# Reading a nanobody interface with a phage tail assembly protein

The target is a phage tail assembly protein from the Terrabacteria group.

Target sequence: MLATEVPFTLPRGVLDSSGALHRDGVMRLATARDEIEPLRDPAVRANGAYLSVLLLARTVVRVGGIEPVTPEILENMFAVDFDHLQRLYERLNASGEVVGTVTCPGCGDAFDVDLSAIEDGGLGG

Starting nanobody, numbered sequentially rather than by an antibody scheme: QLQLVESGGGLVQAGGSMRLSCAASRNIASYSVGWHRQAPGKQRELVAKIFRTATYYADSVKGRFTISRDNTKNTVYLQMNSLKVEDTAVYYCAALDIFRGAEYWGQGTQVTVSS

This is the structural model for those sequences.
């Protein structure tokens, strides 16, 4: 079965108002709509870097008992945790131009293999 | 260091078309890439942006301009149709690593639309 969600564990975790720490969560694959709508957001027009916050808010399904994961929650995360999610998003949603692509024979969906992480030299072109 | 080089600018009559290219020194598939323009005495404004396959256009250019990318050539294009005198500006390519916040700019290319 093709998984559309990926579990993760944050390096430090999100502290809620009660002091409870939430480290485990789930990120789903982004759809085209998930990338189109944030790109049109006035906040992203004003500050292009805010795009990553909106992309993560749409695709991080939960962190522990925290669901939904709002832009405000993401903005208040420890920097190392936010970086962790950004890297996960980038690797999960990488295009075929950066990685090799394989096609699932049973469902027709394409899977990306990150050639930059494997070779670093880009031999497969 | 990411380097961006714009090309394709020049003089064109109103109603004409022109294609700008932004060639990057390395892979930019994961970057948000935009075209900005600055007319004399005006602030620089975002004209069009692309992230993966998602695109954005300023209202002033919708339906006339098309942004696209060819990741095999590390190049982003701006096709400009139905050009107007008010499109006259220096056009800049900018690439933003949205994950690290790093932003890189080209030197710009002049577009002049004559009536």
């Amino acid at each position: 079965m093709l998984a559309t969600e990926v579990p993760f564990t944050l390096p430090r975790g999100v502290l809620d108002s009660s002091g409870a720490l939430h480290r485990d969560g789930v990120m789903r694959l982004a759809t085209a709509r998930d990338e189109i709508e944030p790109l049109r957001d006035p906040a992203v027009r004003a500050n292009g870097a805010y795009l990553s916050v909106l992309l993560l808010a749409r695709t991080v399904v939960r962190v522990g008992g925290i669901e939904p994961v709002t832009p405000e929650i993401l903005e208040n995360m420890f920097a190392v945790d936010f970086d962790h999610l950004q890297r996960l998003y980038e690797r999960l949603n990488a295009s075929g131009e950066v990685v090799g692509t394989v096609t699932c024979p049973g469902c027709g969906d394409a899977f990306d293999v990150d050639l930059s992480a494997i070779e670093d030299g880009g031999l497969g072109g | 260091q990411l380097q961006l080089v714009e090309s394709g600018g020049g003089l064109v009559q109103a109603g004409g078309s022109m294609r700008l290219s932004c060639a990057a020194s390395r892979n930019i598939a994961s970057y948000s890439v935009g075209w900005h323009r600055q007319a004399p005495g005006k602030q620089r404004e975002l004209v069009a942006k692309i992230f993966r396959t998602a695109t954005y256009y300023a209202d002033s250019v919708k339906g006339r301009f098309t942004i696209s990318r060819d990741n095999t050539k590390n190049t982003v294009y701006l096709q400009m149709n139905s050009l107007k005198v008010e499109d006259t500006a220096v056009y800049y390519c900018a690439a933003l690593d949205i994950f690290r916040g790093a932003e890189y700019w080209g030197q710009g290319t002049q577009v002049t639309v004559s009536s």

Every structure here is modeled, and every verdict on binding is a prediction drawn from those models rather than a measurement.

## Across the three binding loops

Binder A29, in CDR1, has no lasting contact with the target. Does the A29->Y variant hold on more tightly? Seemingly not; its predicted grip loosens. The variant has no reliable bound position, and there is no original contact to explain why.

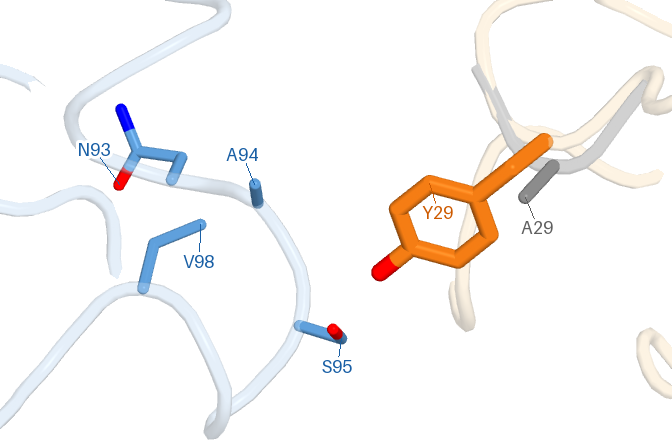
A29->Y, with the old side chain in gray, the new one in orange, and target N93, A94, S95 and V98 in blue. Here and below, any dashes link polar atoms that lie close in one sampled model; only those that persist from model to model count as bonds in the text.

Binder N27 in CDR1 stays clear of the target, while R52 in CDR2 forms a salt bridge with target E35 and a hydrogen bond to the backbone of target N93. Could N27->G/R52->S boost affinity? No, predicted binding falls sharply. No convincing complex emerges. Serine is probably too short to replace arginine's bonds, though either mutation could be responsible.

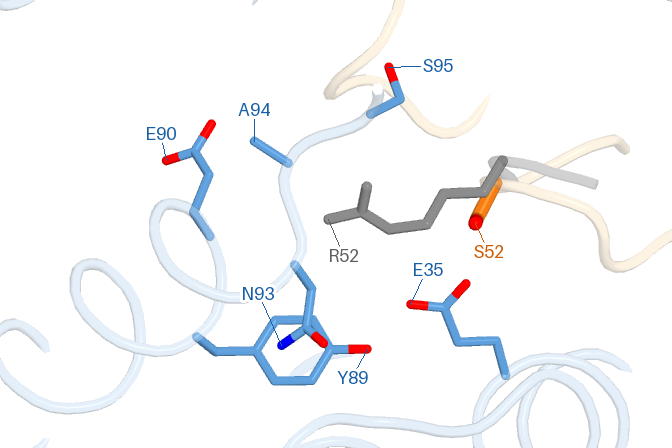
R52->S laid onto the working design's pose, near target E35, E90 and N93.

In CDR3, binder L96 rests against target G48. Does L96->V cost us anything? No, modeled binding holds about level. Valine still reaches G48, so either aliphatic side chain seems adequate. The working design keeps leucine.

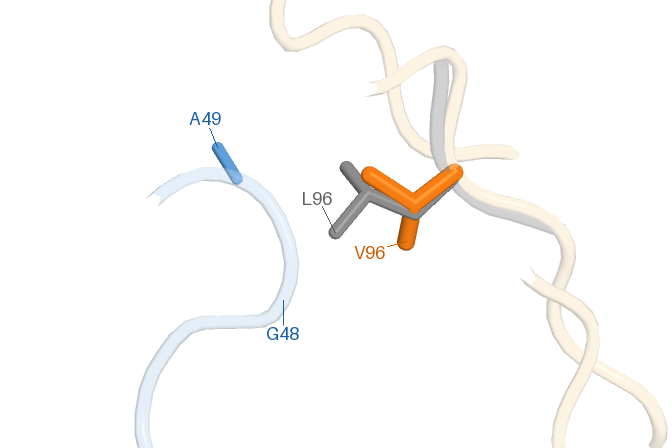
L96->V beside target G48 and A49, with the old binder laid onto the new pose.

Binder F51 in CDR2 nestles among target E35, L39, L51 and L55. Say we make F51->V: gain, loss, or no real change? A large predicted loss. The model cannot place the variant reliably, probably because valine is too small to cover the three leucines as the ring does.

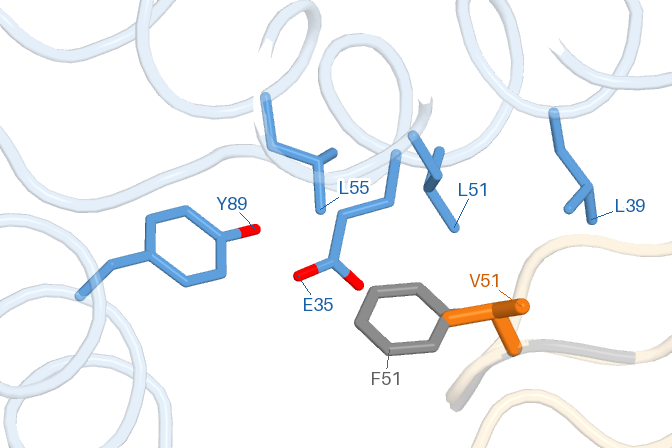
F51->V laid onto the working design's pose, among target E35, L39, L51 and L55.

Also in CDR2, binder Y56 lies against target L39, R40 and R45 and hydrogen-bonds to R45. Does Y56->E tighten the hold? Seemingly not; the computed grip is far weaker. No dependable pose remains. Glutamate might suit the arginines in charge, but here it apparently cannot make up for tyrosine's contacts.

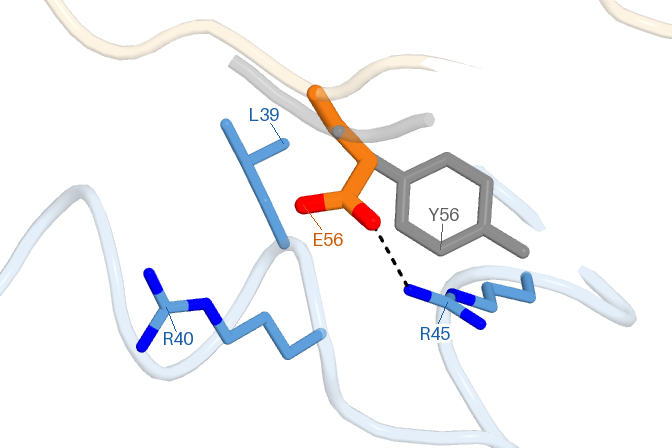
Y56->E beside target L39, R40 and R45.

Binder A54 in CDR2 touches target E35 and I36. Binder F99 in CDR3 meets target Q86, Y89 and E90, and its backbone hydrogen-bonds to Q86. Could A54->G/F99->G improve binding? No, it is predicted to reduce it greatly. The binder's placement becomes uncertain. Glycines remove packing surface and loosen the backbone, which may hurt at either site.

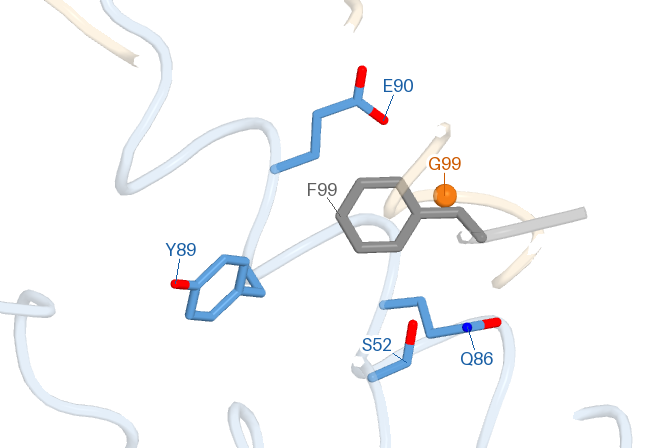
F99->G with target S52, Q86, Y89 and E90.

## CDR2 around target L39

Binder K49 leans on target L39, which binder Y56 also touches while bonding to target R45. Does K49->H/Y56->F cost anything? Yes, some predicted binding is lost. The model settles on no clear arrangement. Phenylalanine lacks tyrosine's hydrogen-bonding hydroxyl, and histidine may fit less easily than flexible lysine, but this step cannot separate the two effects.

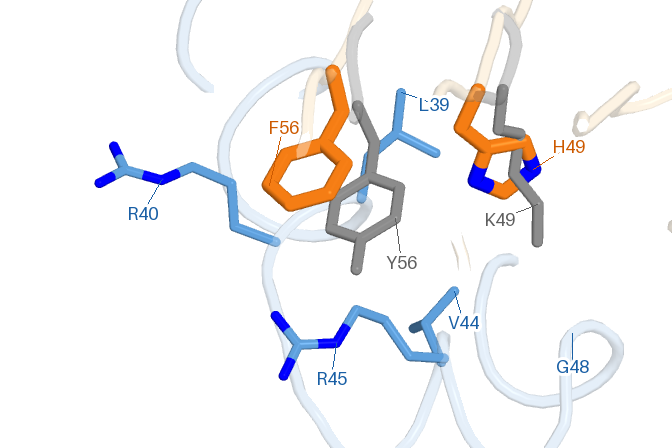
K49->H/Y56->F near target L39, R40, V44 and R45.

Binder T55 only grazes target L39. Suppose we introduce T55->Y: does binding rise, fall or stay put? It falls in the prediction. With no trustworthy pose to inspect, we can only suspect that the small, branched threonine helps shape CDR2.

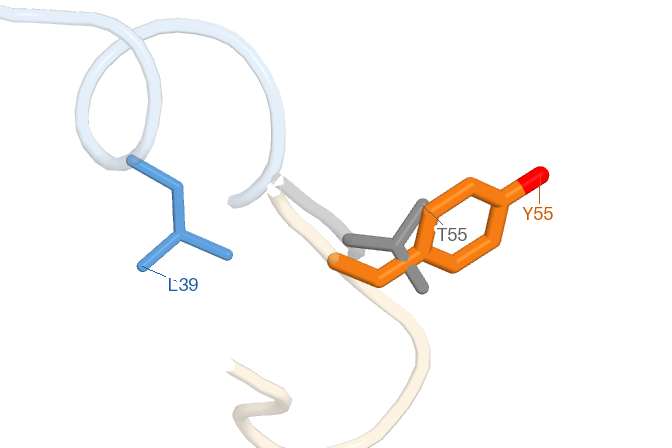
T55->Y beside target L39.

Return to binder K49 and its contact with target L39. Does K49->F grip more firmly? Seemingly not; the modeled hold weakens greatly. The variant finds no well-defined seat. A hydrophobic partner should suit leucine, so the trouble may be the ring's rigid bulk.

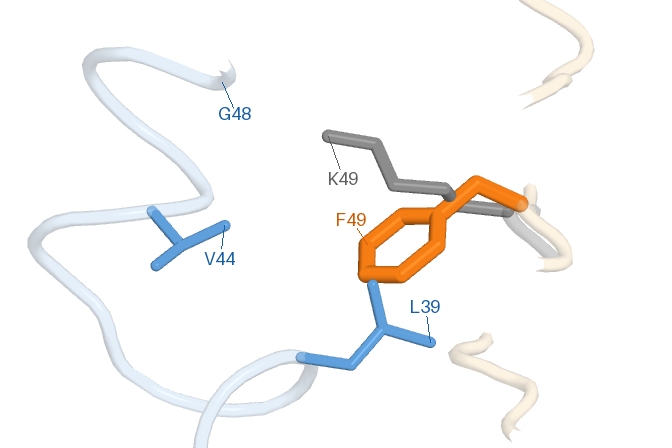
K49->F laid onto the working design's pose, near target L39, V44 and G48.

Could T55->D, which puts a charge where binder threonine brushes target L39, raise affinity? No, expected binding drops steeply. The complex is again poorly defined. Like tyrosine, aspartate lacks threonine's branching next to the backbone, and its charge may be unwelcome beside leucine.

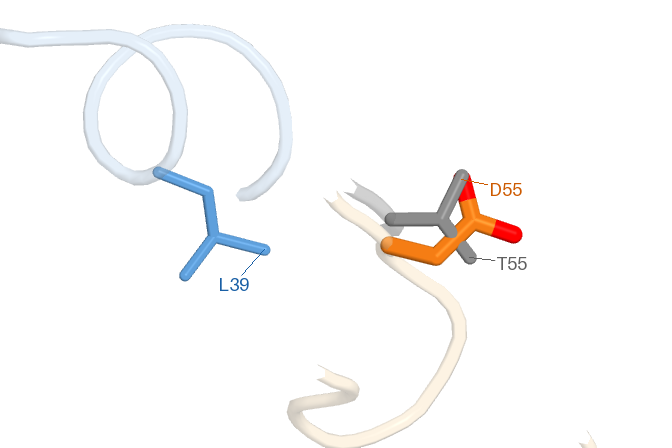
T55->D beside target L39.

## CDR1 and CDR3

Binder Y31 in CDR1 makes no consistent contact with the target. Is there a price for Y31->D? Yes, a heavy one in predicted binding. No reliable pose appears, and direct contacts do not explain the loss. The ring may support the binder's own loops.

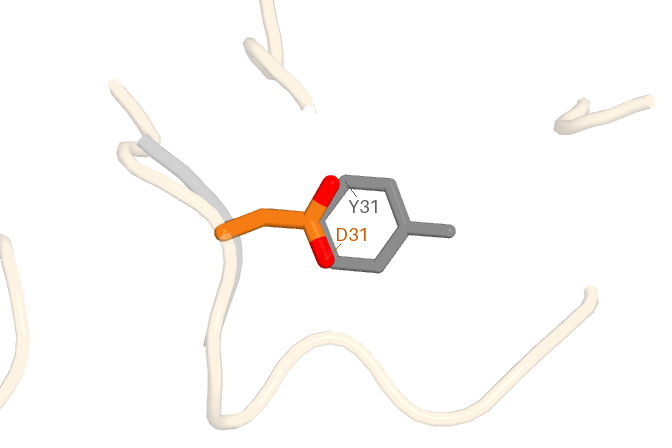
Y31->D, with no target residue close enough to draw.

Binder R100 in CDR3 also lacks a steady partner on the target. Say we build in R100->L: gain, loss, or little change? A large computed loss. The model cannot position this variant with confidence, and the contacts offer no reason.

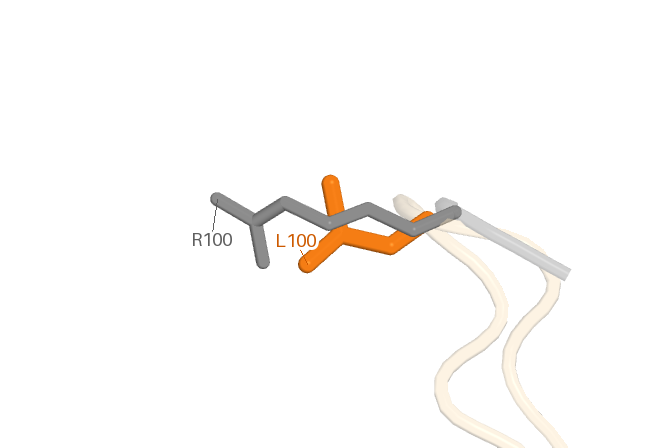
R100->L laid onto the working design's pose, with no target residue near enough to draw.

Next door, binder F99 spreads over target Q86, Y89 and E90. Does F99->I hold the target more tightly? Seemingly not; its predicted grip slackens. Its bound position is unclear. Isoleucine is hydrophobic too, which suggests that phenylalanine's size and flat shape matter.

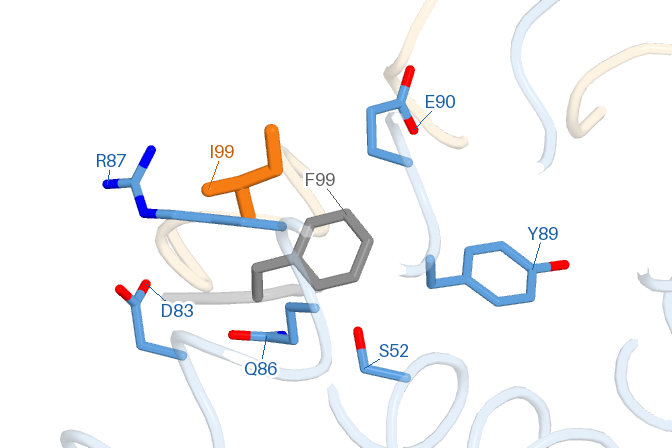
F99->I near target S52, Q86, Y89 and E90.

## CDR2 along target E35 to R45

The working design is still the starting sequence, with binder K49 against target L39. Could K49->M boost affinity? Yes, predicted binding improves, and the mutation joins the working design. M49 lightly touches target L39 and V44, while binder A54 gains a contact with L39. Methionine is slender and flexible like lysine but uncharged, so it plausibly suits this hydrophobic spot without the awkward shape of a ring.

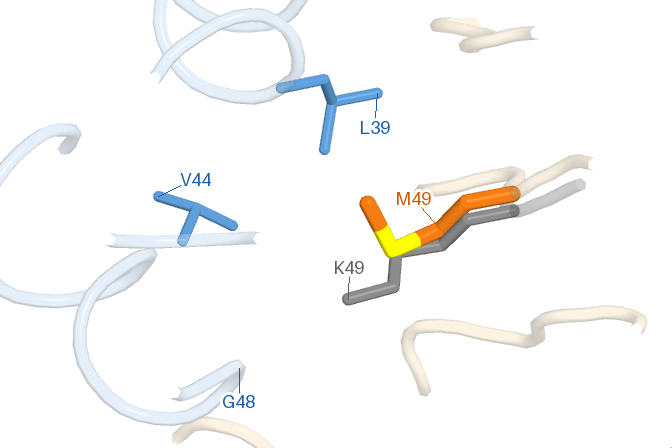
K49->M near target L39, V44 and G48.

In this working design, binder R52 pairs with target E35 and bonds to the backbone of target N93. Binder Y56 touches target L39 and hydrogen-bonds to target R45. Does R52->H/Y56->D cost us binding? No, the model predicts a gain, and both mutations are carried forward.

H52 hydrogen-bonds to target E35 but gives up N93, and binder A54 loses its contact with target L39. D56 rests against target R40 and forms a salt bridge with R45. That charge pair may outweigh the losses, though neither mutation is tested alone. The contrast with Y56->E could reflect aspartate's shorter reach or the different residues now at binder positions 49 and 52.

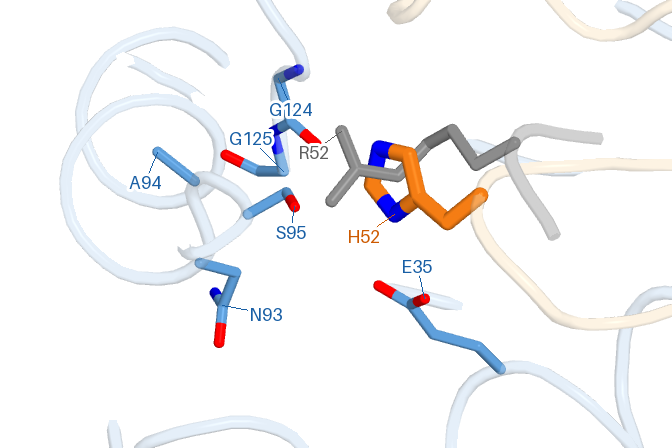
R52->H near target E35, N93, A94 and S95.

## CDR3, CDR1 and the target helices

Binder I98 touches target L51 and S52, and binder F99 now meets target S52, Q86, Y89 and E90. Say we make I98->V/F99->Y: stronger, weaker, or much the same? Far weaker, by the prediction. The binder shifts. V98 makes backbone hydrogen bonds to target S52 and Q86, and Y99 bonds to target Q86 and R87, but the pair lets go of target L51 and Y89. The new polar bonds apparently do not repay the lost hydrophobic packing.

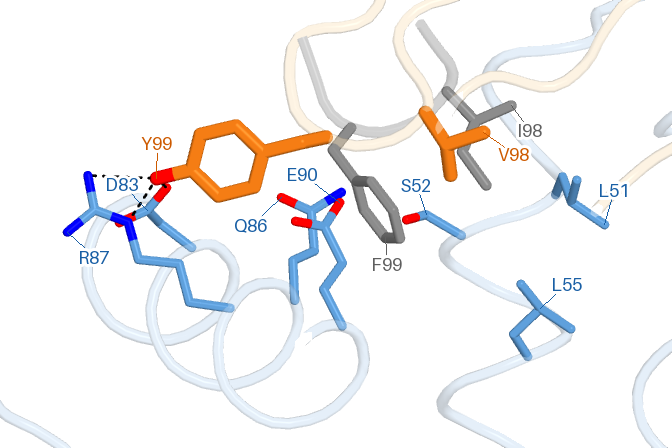
I98->V/F99->Y among target L51, S52, Q86, R87 and E90.

Does F99->L, which removes the binder's ring from target S52, Q86, Y89 and E90, give a firmer hold? Seemingly not; the computed grip loosens. The pose moves, and L99 touches only target Q86 and R87. Binder S30 and H52 pick up target E90 and binder F51 reaches target Y89, while binder I98 loses target S52. Phenylalanine probably helps set how the whole binder sits.

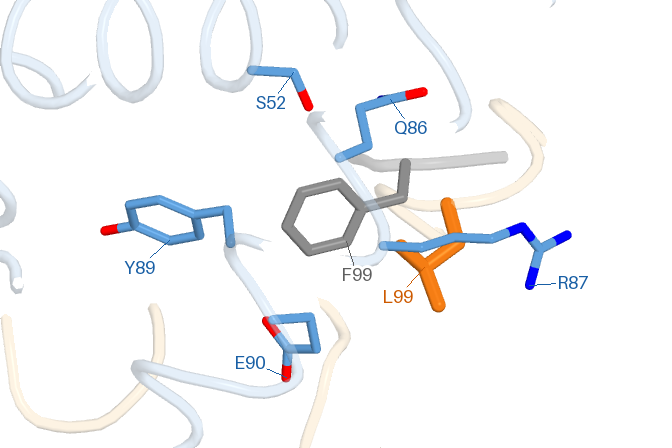
F99->L near target S52, Q86, R87, Y89 and E90.

Binder S32 in CDR1 has no regular contact with the target. Could S32->L strengthen binding? Yes, predicted binding rises greatly, and the working design takes the mutation. L32 settles against target G48 and L51, and framework residue L46 of the binder gains a backbone hydrogen bond to target R45. Leucine likely fills space that serine leaves open, extending the hydrophobic patch around binder F51.

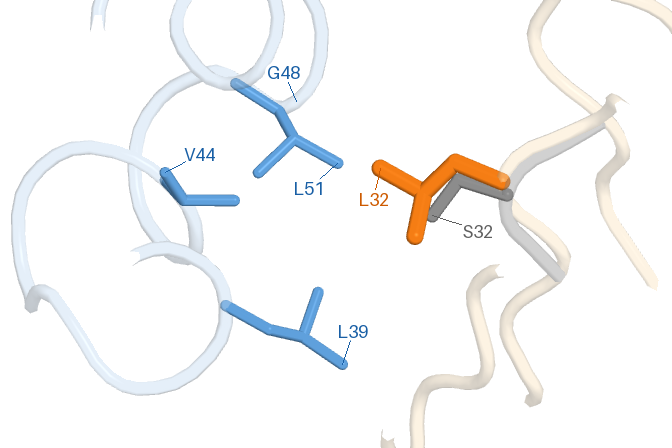
S32->L near target L39, V44, G48 and L51.

Binder A102 in CDR3 sits apart from the target. Does A102->K cost anything? No, expected binding stays about the same. Lysine finds no steady partner either, which probably explains the indifference. Alanine stays.

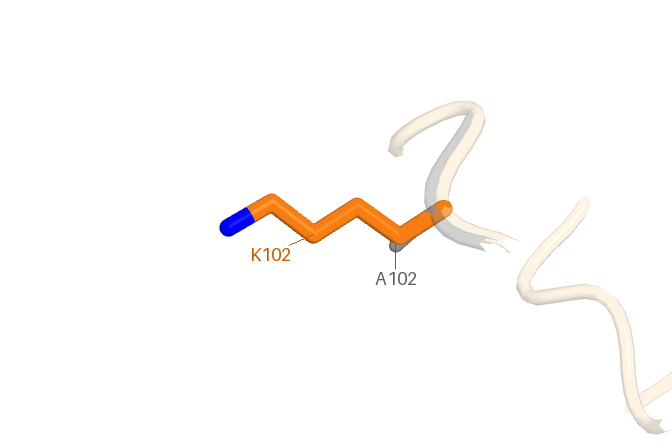
A102->K, with no target residue close enough to draw.

## What this target wants from a binder

The best design of the series carries S32->L/K49->M/R52->H/Y56->D. It is predicted to bind far better than the start, with a confidently modeled interface.

Its sequence is: QLQLVESGGGLVQAGGSMRLSCAASRNIASYLVGWHRQAPGKQRELVAMIFHTATDYADSVKGRFTISRDNTKNTVYLQMNSLKVEDTAVYYCAALDIFRGAEYWGQGTQVTVSS

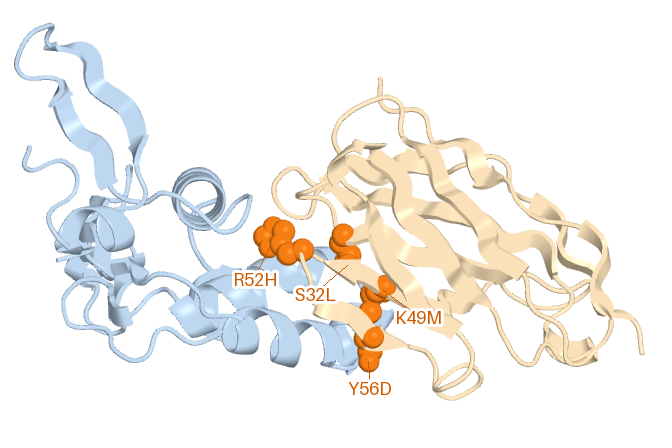
The whole final complex, with the target in pale blue, the binder in pale orange, and side chains that differ from the start as orange spheres.

The predictions favor hydrophobic cover for target L39, G48, L51 and L55. On the binder, that means phenylalanine at 51, leucine at 32 and a flexible methionine rather than a ring at 49. Binder I98 adds to this cover, and either leucine or valine serves at 96. Against target Q86, Y89 and E90, binder position 99 does better with phenylalanine than with isoleucine or leucine.

Around that core, the models favor polar partners for the target's charges. Binder H52 and D56, supported only as a pair, engage target E35 and R45, with binder A54 tucked against target E35 and I36. Binder R100 forms a salt bridge with target E90 in the final model, although it also lies near the like charge of target R87.

The predictions argue against shrinking binder F51, placing glycines at 54 and 99 together, or trading CDR3 packing for extra hydrogen bonds. They also favor keeping binder A29, Y31, T55 and R100: each has little or no target contact at the start, yet every replacement tried lowers predicted binding.